A protein surface that mixes charged side chains with aromatic and aliphatic ones poses a double problem: a binder must cover the nonpolar groups while compensating any polar group it strips of water. The site considered here, formed by helices and loops of a DUF1878 family protein from Bacillaceae, was of this kind, and the binder was a nanobody. All structures and binding effects described were computed, not measured.

Target sequence: MEAIHKRLDKIEFHMRLLAKMKEEGEYPFYRMVIEQGLTEEELIEVYKLCAEVNKKMHEQVEEGLLSRSSLLTHFVGMLNIKLDPLSTIRAIQAQEKLYQELMETLLKVSPYR

Starting nanobody: EVQLVESGGGLVQPGGSLTLSCAASGFTVSDATMAWYRQAPGKKRELVAFIHAIGVTEYMDSVKGRFTISRDNAKNSVYLQMNSLRAEDTAVYYCAADVPSEKGLSWGQGTLVTVSS

Co-folded model of the target and the binder:
């Protein structure tokens, strides 16, 4: 019979292996969520931010006044502090097809080449 | 194989209501972001509403407050409840899925909604 702390260590190790099985694969953003320790509520707020900035982008396009830097400023300014902005933009771009256009737009603001 | 089958389109008077359904197979709807798009004659296809796998919903401004996207995990289906319909809501409505194992969005064949007196 294994001691409790050994069972917890094995579970934590298996969680790390599971995250690696997803690295650069189908779910790079979920991997970041796990590795940075986001709660479900924190993930929901990231998706709400994506939706709000995406809506703003489409409004600006319809008005002919697209400002990529204002969209990036909004996204970075409201993004959860556990998440690196550039890495998060790239991970969401790779995982979330509905936000692919938004993330491409944010990446065209090259303060982070 | 991923398949999406829309139903519920038809002719309705202005101010009326309609419920669109999208039956999914080949994946679990709660594992995907599900969306409704529409394409009016002579216009580009546009996003109407979506629901993320984690339950976050969003709507285009012109339908907000009138349309509701929802899902029924037991039936593996997604719905668009459309209320207070207007002539400008006339379009072919498409169900779409962002299934993580697929390279692109998966699409249904569309269902026609006509709002006319």
């Amino acid at each position: 019979m294994e001691a409790i702390h050994k069972r917890l260590d094995k579970i934590e190790f298996h969680m790390r292996l599971l995250a690696k099985m997803k690295e650069e694969g189908e779910y790079p953003f979920y991997r970041m969520v796990i590795e940075q320790g986001l709660t479900e509520e924190e993930l929901i707020e990231v998706y709400k931010l994506c939706a709000e900035v995406n809506k703003k982008m489409h409004e600006q396009v319809e008005e002919g006044l697209l400002s990529r830097s204002s969209l990036l400023t909004h996204f970075v300014g409201m993004l959860n502090i556990k998440l690196d902005p550039l890495s998060t933009i790239r991970a969401i771009q790779a995982q979330e097809k509905l936000y692919q256009e938004l993330m491409e737009t944010l990446l065209k603001v090259s303060p982070y080449r | 194989e991923v398949q999406l089958v829309e139903s519920g389109g038809g002719l309705v008077q202005p101010g009326g209501s309609l419920t669109l359904s999208c039956a999914a197979s080949g994946f679990t709807v709660s594992d995907a972001t599900m969306a409704w798009y529409r394409q009016a004659p002579g216009k580009k296809r546009e996003l109407v509403a979506f629901i993320h796998a984690i339950g976050v919903t969003e709507y285009m401004d012109s339908v907000k407050g009138r349309f509701t996207i929802s899902r029924d995990n037991a039936k593996n289906s997604v719905y668009l409840q459309m209320n207070s319909l207007r002539a400008e809501d006339t379009a072919v409505y498409y169900c779409a899925a962002d299934v993580p194992s697929e390279k692109g969005l998966s699409w249904g064949q569309g269902t026609l909604v006509t709002v006319s007196s």

Residues were numbered sequentially along each chain, not by an antibody scheme, and belong to the binder unless assigned to the target. Each design was made from the best one so far, called the template.

Relative to the starting template, L105K in CDR3 made the nanobody a poorer predicted binder. Neither sequence could be placed reliably on the target, so no contact explained the difference.

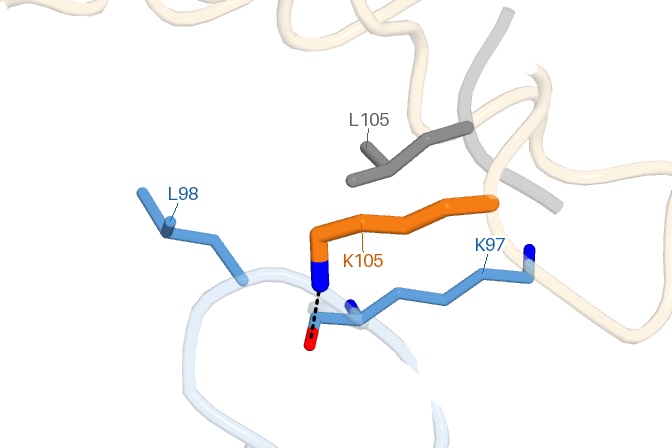
L105K beside target K97 and L98, with the old side chain in gray, the new one in orange and target residues in blue. The close-ups each come from a single predicted structure, whose polar contacts are dashed; the description keeps to bonds found in a majority of the models.

K103R, also in CDR3, was computed to have essentially no effect and was not kept. The change preserved the positive charge, and the binding mode remained undefined.

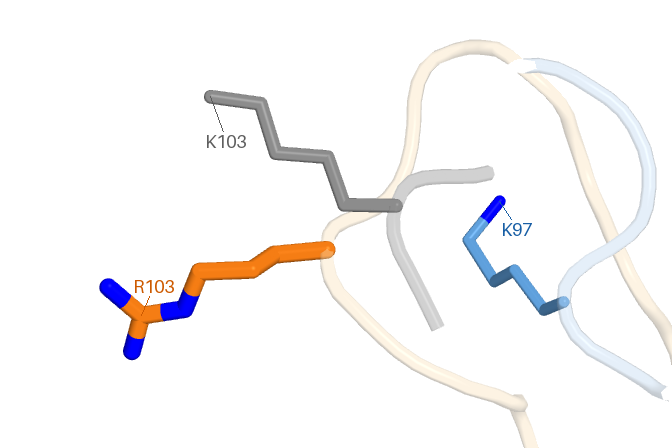
K103R beside target K97.

In our computational screen, H52Y in CDR2 was predicted to strengthen binding greatly. A defined complex emerged, in which Y52 lay against target Y47 and Y99 and hydrogen-bonded to the latter. The larger ring and its hydroxyl probably suited a patch offering both aromatic surface and a polar partner. This design became the template.

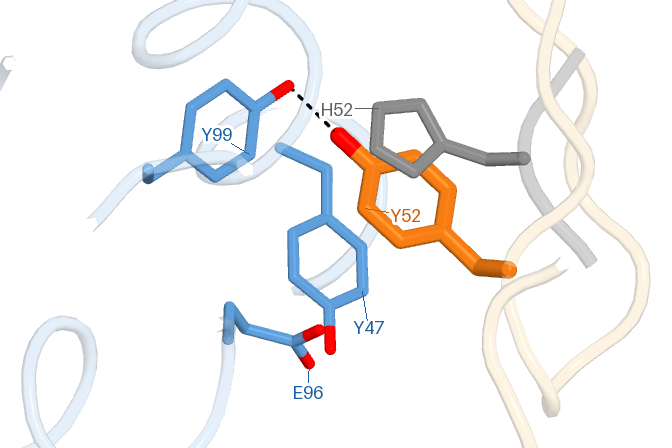
H52Y with target Y47, E96 and Y99.

Relative to that template, D31N/Y52M gave a poorer predicted binder. In CDR1, N31 hydrogen-bonded to target E23, whereas D31 had only grazed target K20. M52 touched target Y47 and E96 but no longer engaged target Y99, and binder L47 and D98 lost contact with target L98. Removal of the tyrosine was a plausible cause, although the changes were not separated.

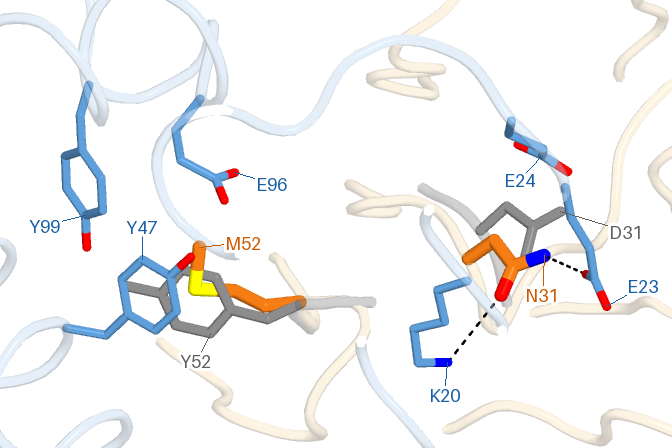
D31N/Y52M with target K20, E23, E24, Y47, E96 and Y99.

A53L/E102S was neutral in the model and was not carried forward. L53 rested against target K20 and Y30, which alanine had scarcely reached, and residue 102 kept its backbone hydrogen bond to target K97. Any gain may have been offset elsewhere, as T33 lost a hydrogen bond to target E96, and E58 and D98 parted from target A51 and L98, respectively.

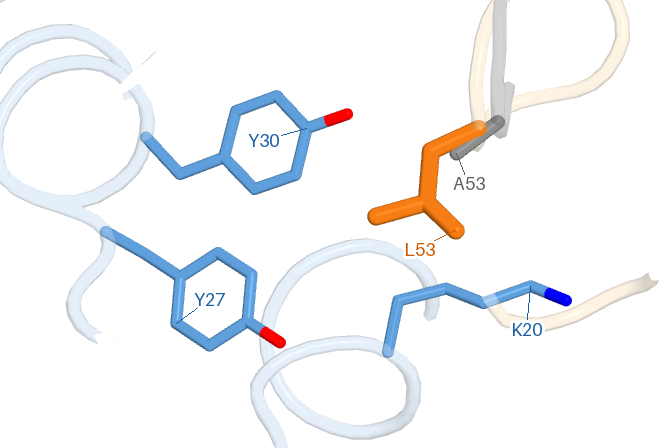
A53L with target K20, Y27 and Y30.

Y52N was predicted to weaken binding greatly, and the nanobody no longer had a reliable placement. Asparagine can form hydrogen bonds, but presumably lacked the reach and ring surface to engage target Y47 and Y99.

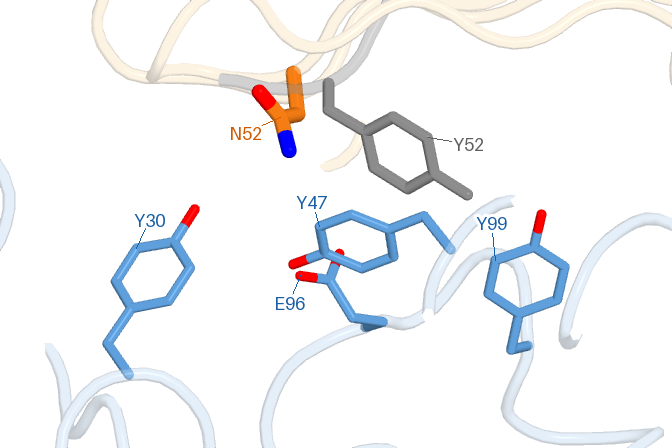
Y52N with target Y30, Y47, E96 and Y99.

Compared with the template, Y52F/K103T produced a much poorer predicted binder, with no well-defined complex. Phenylalanine retained the ring but lacked the hydroxyl for bonding to target Y99. Because K103 had only brushed target K97, the missing hydroxyl was the likelier cause, though K103T could not be excluded.

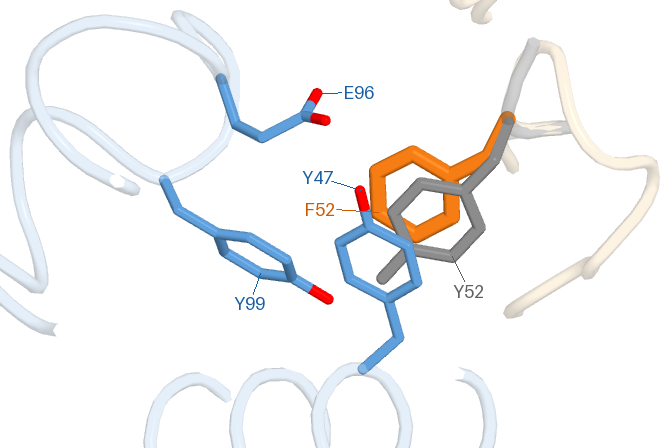
Y52F with target Y47, E96 and Y99.

E102R/L105F in CDR3 was computed to be favorable and entered the template. L105 had contacted target K97, whereas F105 also covered target L98, from which binder T33 and D98 withdrew. R102 kept the backbone hydrogen bond to target K97, and S101 gained contact with target E24. Broader nonpolar coverage by the ring may have helped, but neither change was tested alone.

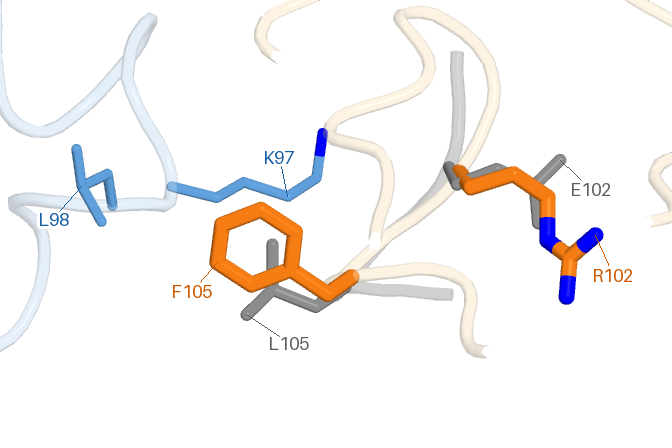
E102R/L105F with target K97 and L98.

In the screen, D31I/E58A/G104D was predicted to weaken binding severely, leaving the orientation of the nanobody uncertain. In the template, D31 formed a salt bridge with target K22, E58 leaned on target A51, and G104 lightly touched target K97. Loss of the ion pair, the packing or the flexibility of glycine could each have contributed.

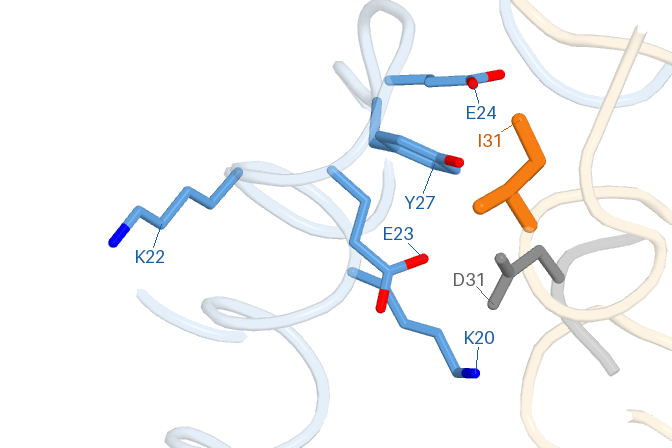
D31I with target K20, K22, E23, E24 and Y27.

Relative to the template, T33S/Y52H made the nanobody a far poorer predicted binder. Residue 33 stayed in marginal contact with target E96. H52 still lay against target Y47, but lost the hydrogen bond to that residue's backbone and all contact with target Y99. The salt bridge from D31 to target K22 also disappeared, and new packing by I54 and V56 evidently did not compensate. The result agreed with the earlier preference for tyrosine over histidine.

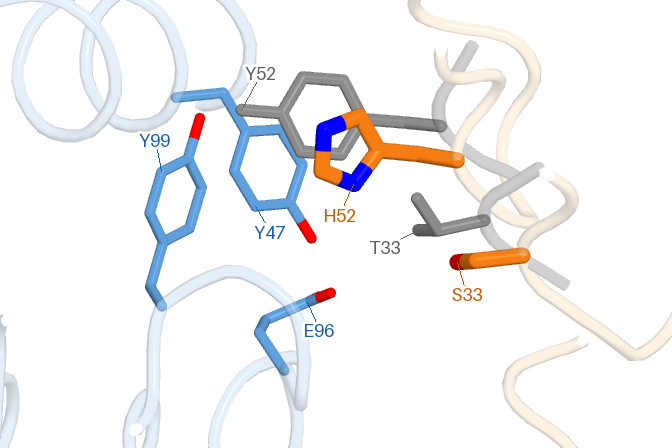
T33S/Y52H with target Y47, E96 and Y99.

A53V was strongly unfavorable in the model. Valine reached target Y30 but gave up the backbone hydrogen bond that A53 had made to target K20. Y52 also lost its bond to the backbone of target Y47, and E58 left target A51, suggesting that the branched side chain displaced CDR2 in this template.

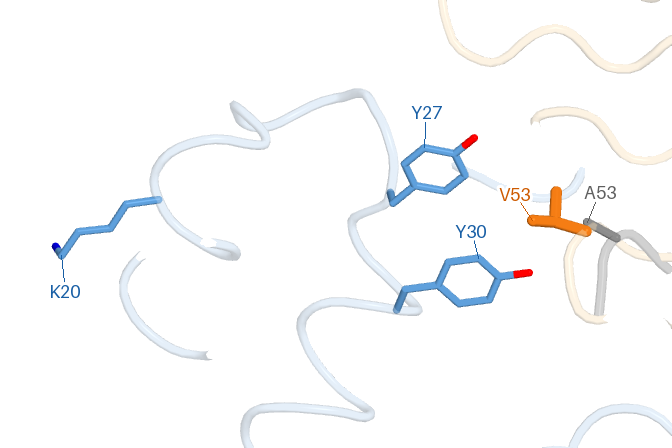
A53V with target K20, Y27 and Y30.

F50E/S101E was predicted to weaken binding greatly, and no dependable complex was obtained. F50 had rested on target L98, and S101 on target E24. The new carboxylates would have faced a hydrophobic side chain and a like charge, respectively, and either mismatch might have been responsible.

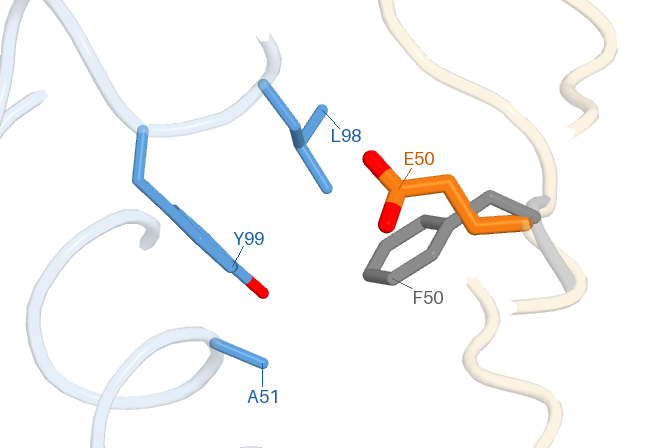
F50E, with the variant laid onto the template's pose, beside target A51, L98 and Y99.

Against the template, S30D in CDR1 yielded a poorer predicted binder. Aspartate kept the backbone hydrogen bond to target K20 but formed no salt bridge. I54 gained contact with target Y30 while S101 lost contact with target E24, an exchange that did not clearly explain the decline.

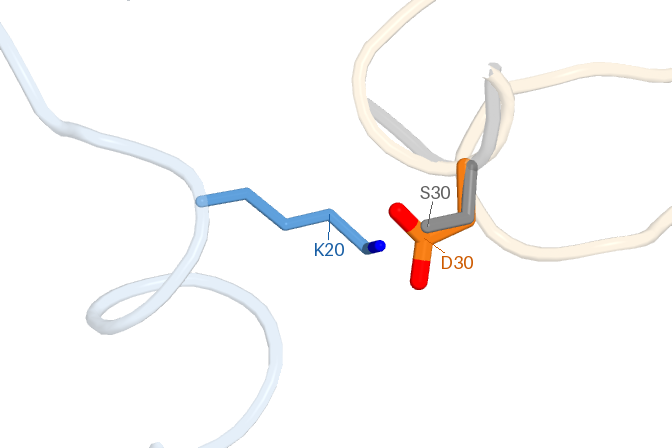
S30D beside target K20.

S30D/T33S/A53V was computed to be favorable and became the template. D30 now added a salt bridge to its backbone bond with target K20, and D31 paired with the same lysine. V53 replaced alanine's backbone bond with packing against target K20, Y27 and Y30, while S33, like threonine, only grazed target E96. Since S30D and A53V had each been detrimental alone, the benefit depended on the combination. The smaller S33 may have let CDR1 and CDR2 settle differently, but its role was not isolated.

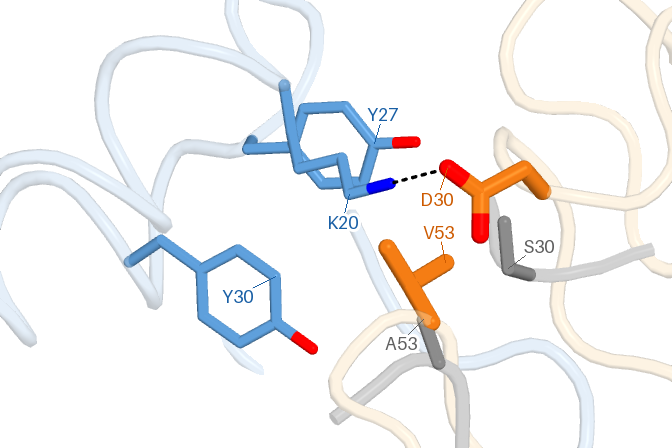
S30D/A53V with target K20, Y27 and Y30.

In our screen, V56I in CDR2 was predicted to strengthen binding, and it was retained. Valine had contacted target I44, whereas isoleucine spanned target L43, I44 and Y47, its extra carbon apparently fitting this nonpolar helical face better. Neighboring I54 left target L43, met target L17 and formed a backbone hydrogen bond to target R16, although D31 lost its salt bridge to target K20.

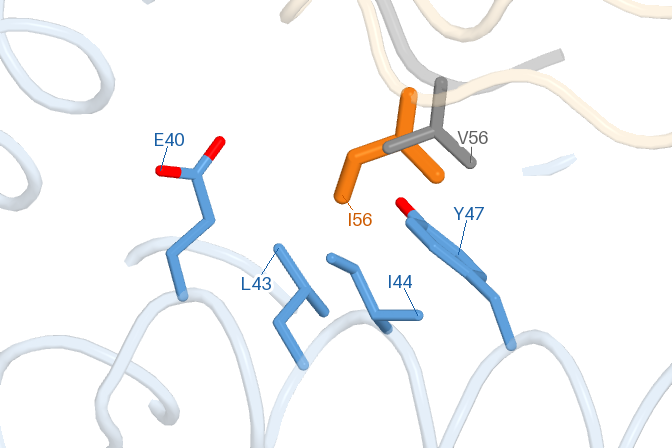
V56I with target E40, L43, I44 and Y47.

Relative to the updated template, D98Q in CDR3 gave a poorer predicted binder. Glutamine removed a negative charge near target E96 and hydrogen-bonded to the backbone of target Q95 as well as K97. However, the salt bridge to target K97 was lost, as were the backbone bonds from V99 and R102 to that lysine. The ion pair seemed to be worth more than the repulsion it incurred.

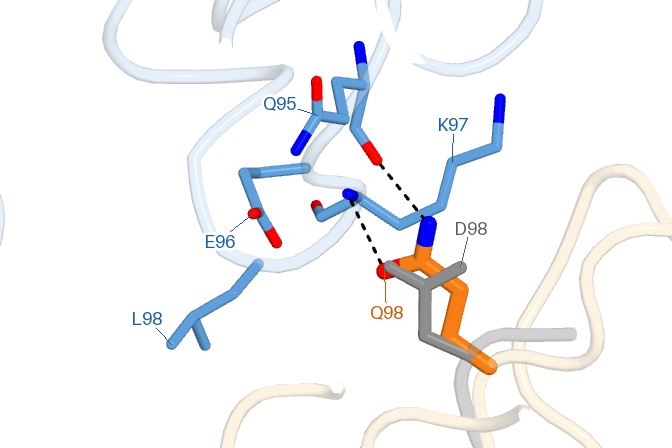
D98Q with target Q95, E96, K97 and L98.

Y52P/T57K/V99I was strongly unfavorable in the model. Proline made no persistent contact where tyrosine had engaged target Y47, E96 and Y99, and V53 came away from target Y27 and Y30. Residue 57 still had no stable partner and residue 99 kept its backbone bond to target K97, which pointed to Y52P as the probable cause.

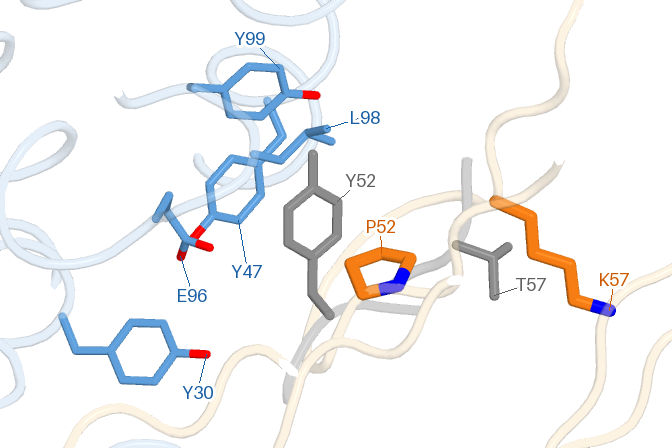
Y52P/T57K with target Y30, Y47, E96, L98 and Y99.

Y52V was predicted to weaken binding greatly. Valine retained contact with target Y47 but not with target E96 or Y99. V53 also lost target Y30, and I54 its bond to target R16, suggesting that the tyrosine had helped to position the rest of CDR2.

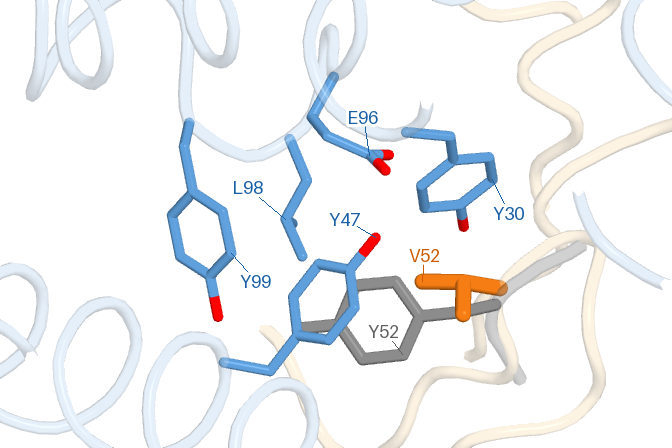
Y52V with target Y30, Y47, E96, L98 and Y99.

The best design overall was S30D/T33S/H52Y/A53V/V56I/E102R/L105F. It had a confidently modelled interface and was predicted to bind far better than the starting nanobody.

Final sequence: EVQLVESGGGLVQPGGSLTLSCAASGFTVDDASMAWYRQAPGKKRELVAFIYVIGITEYMDSVKGRFTISRDNAKNSVYLQMNSLRAEDTAVYYCAADVPSRKGFSWGQGTLVTVSS

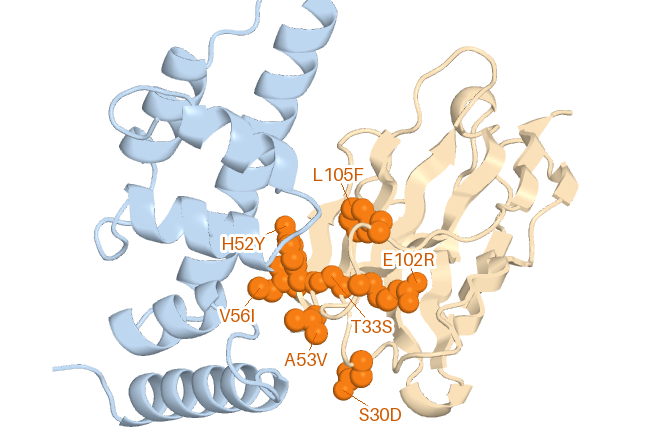
The final complex, with the target in pale blue, the binder in pale orange and side chains that differ from the start as orange spheres.

Above all, the predictions favored tyrosine at binder position 52, with its ring against target Y47 and Y99 and a hydrogen bond to the latter. Beside it they favored branched aliphatic residues: V53 against target K20, Y27 and Y30, I54 against target L17 and Y30, and I56 along target L43, I44 and Y47. Nonpolar L47, F50 and F105 covered target L98, although F105 was assessed only together with R102.

Around this core, the preferred design paired binder D30, D31, D61 and D98 with target K20, K22, K55 and K97, respectively, while the CDR3 backbone at positions 99 and 102 also held target K97. The predictions disfavored replacing Y52 or neutralizing D98, as well as combinations that removed D31 or placed glutamate at positions 50 and 101. They supported D30 and V53 only when introduced together with S33, so a change that was unfavorable alone could still belong in a better predicted binder.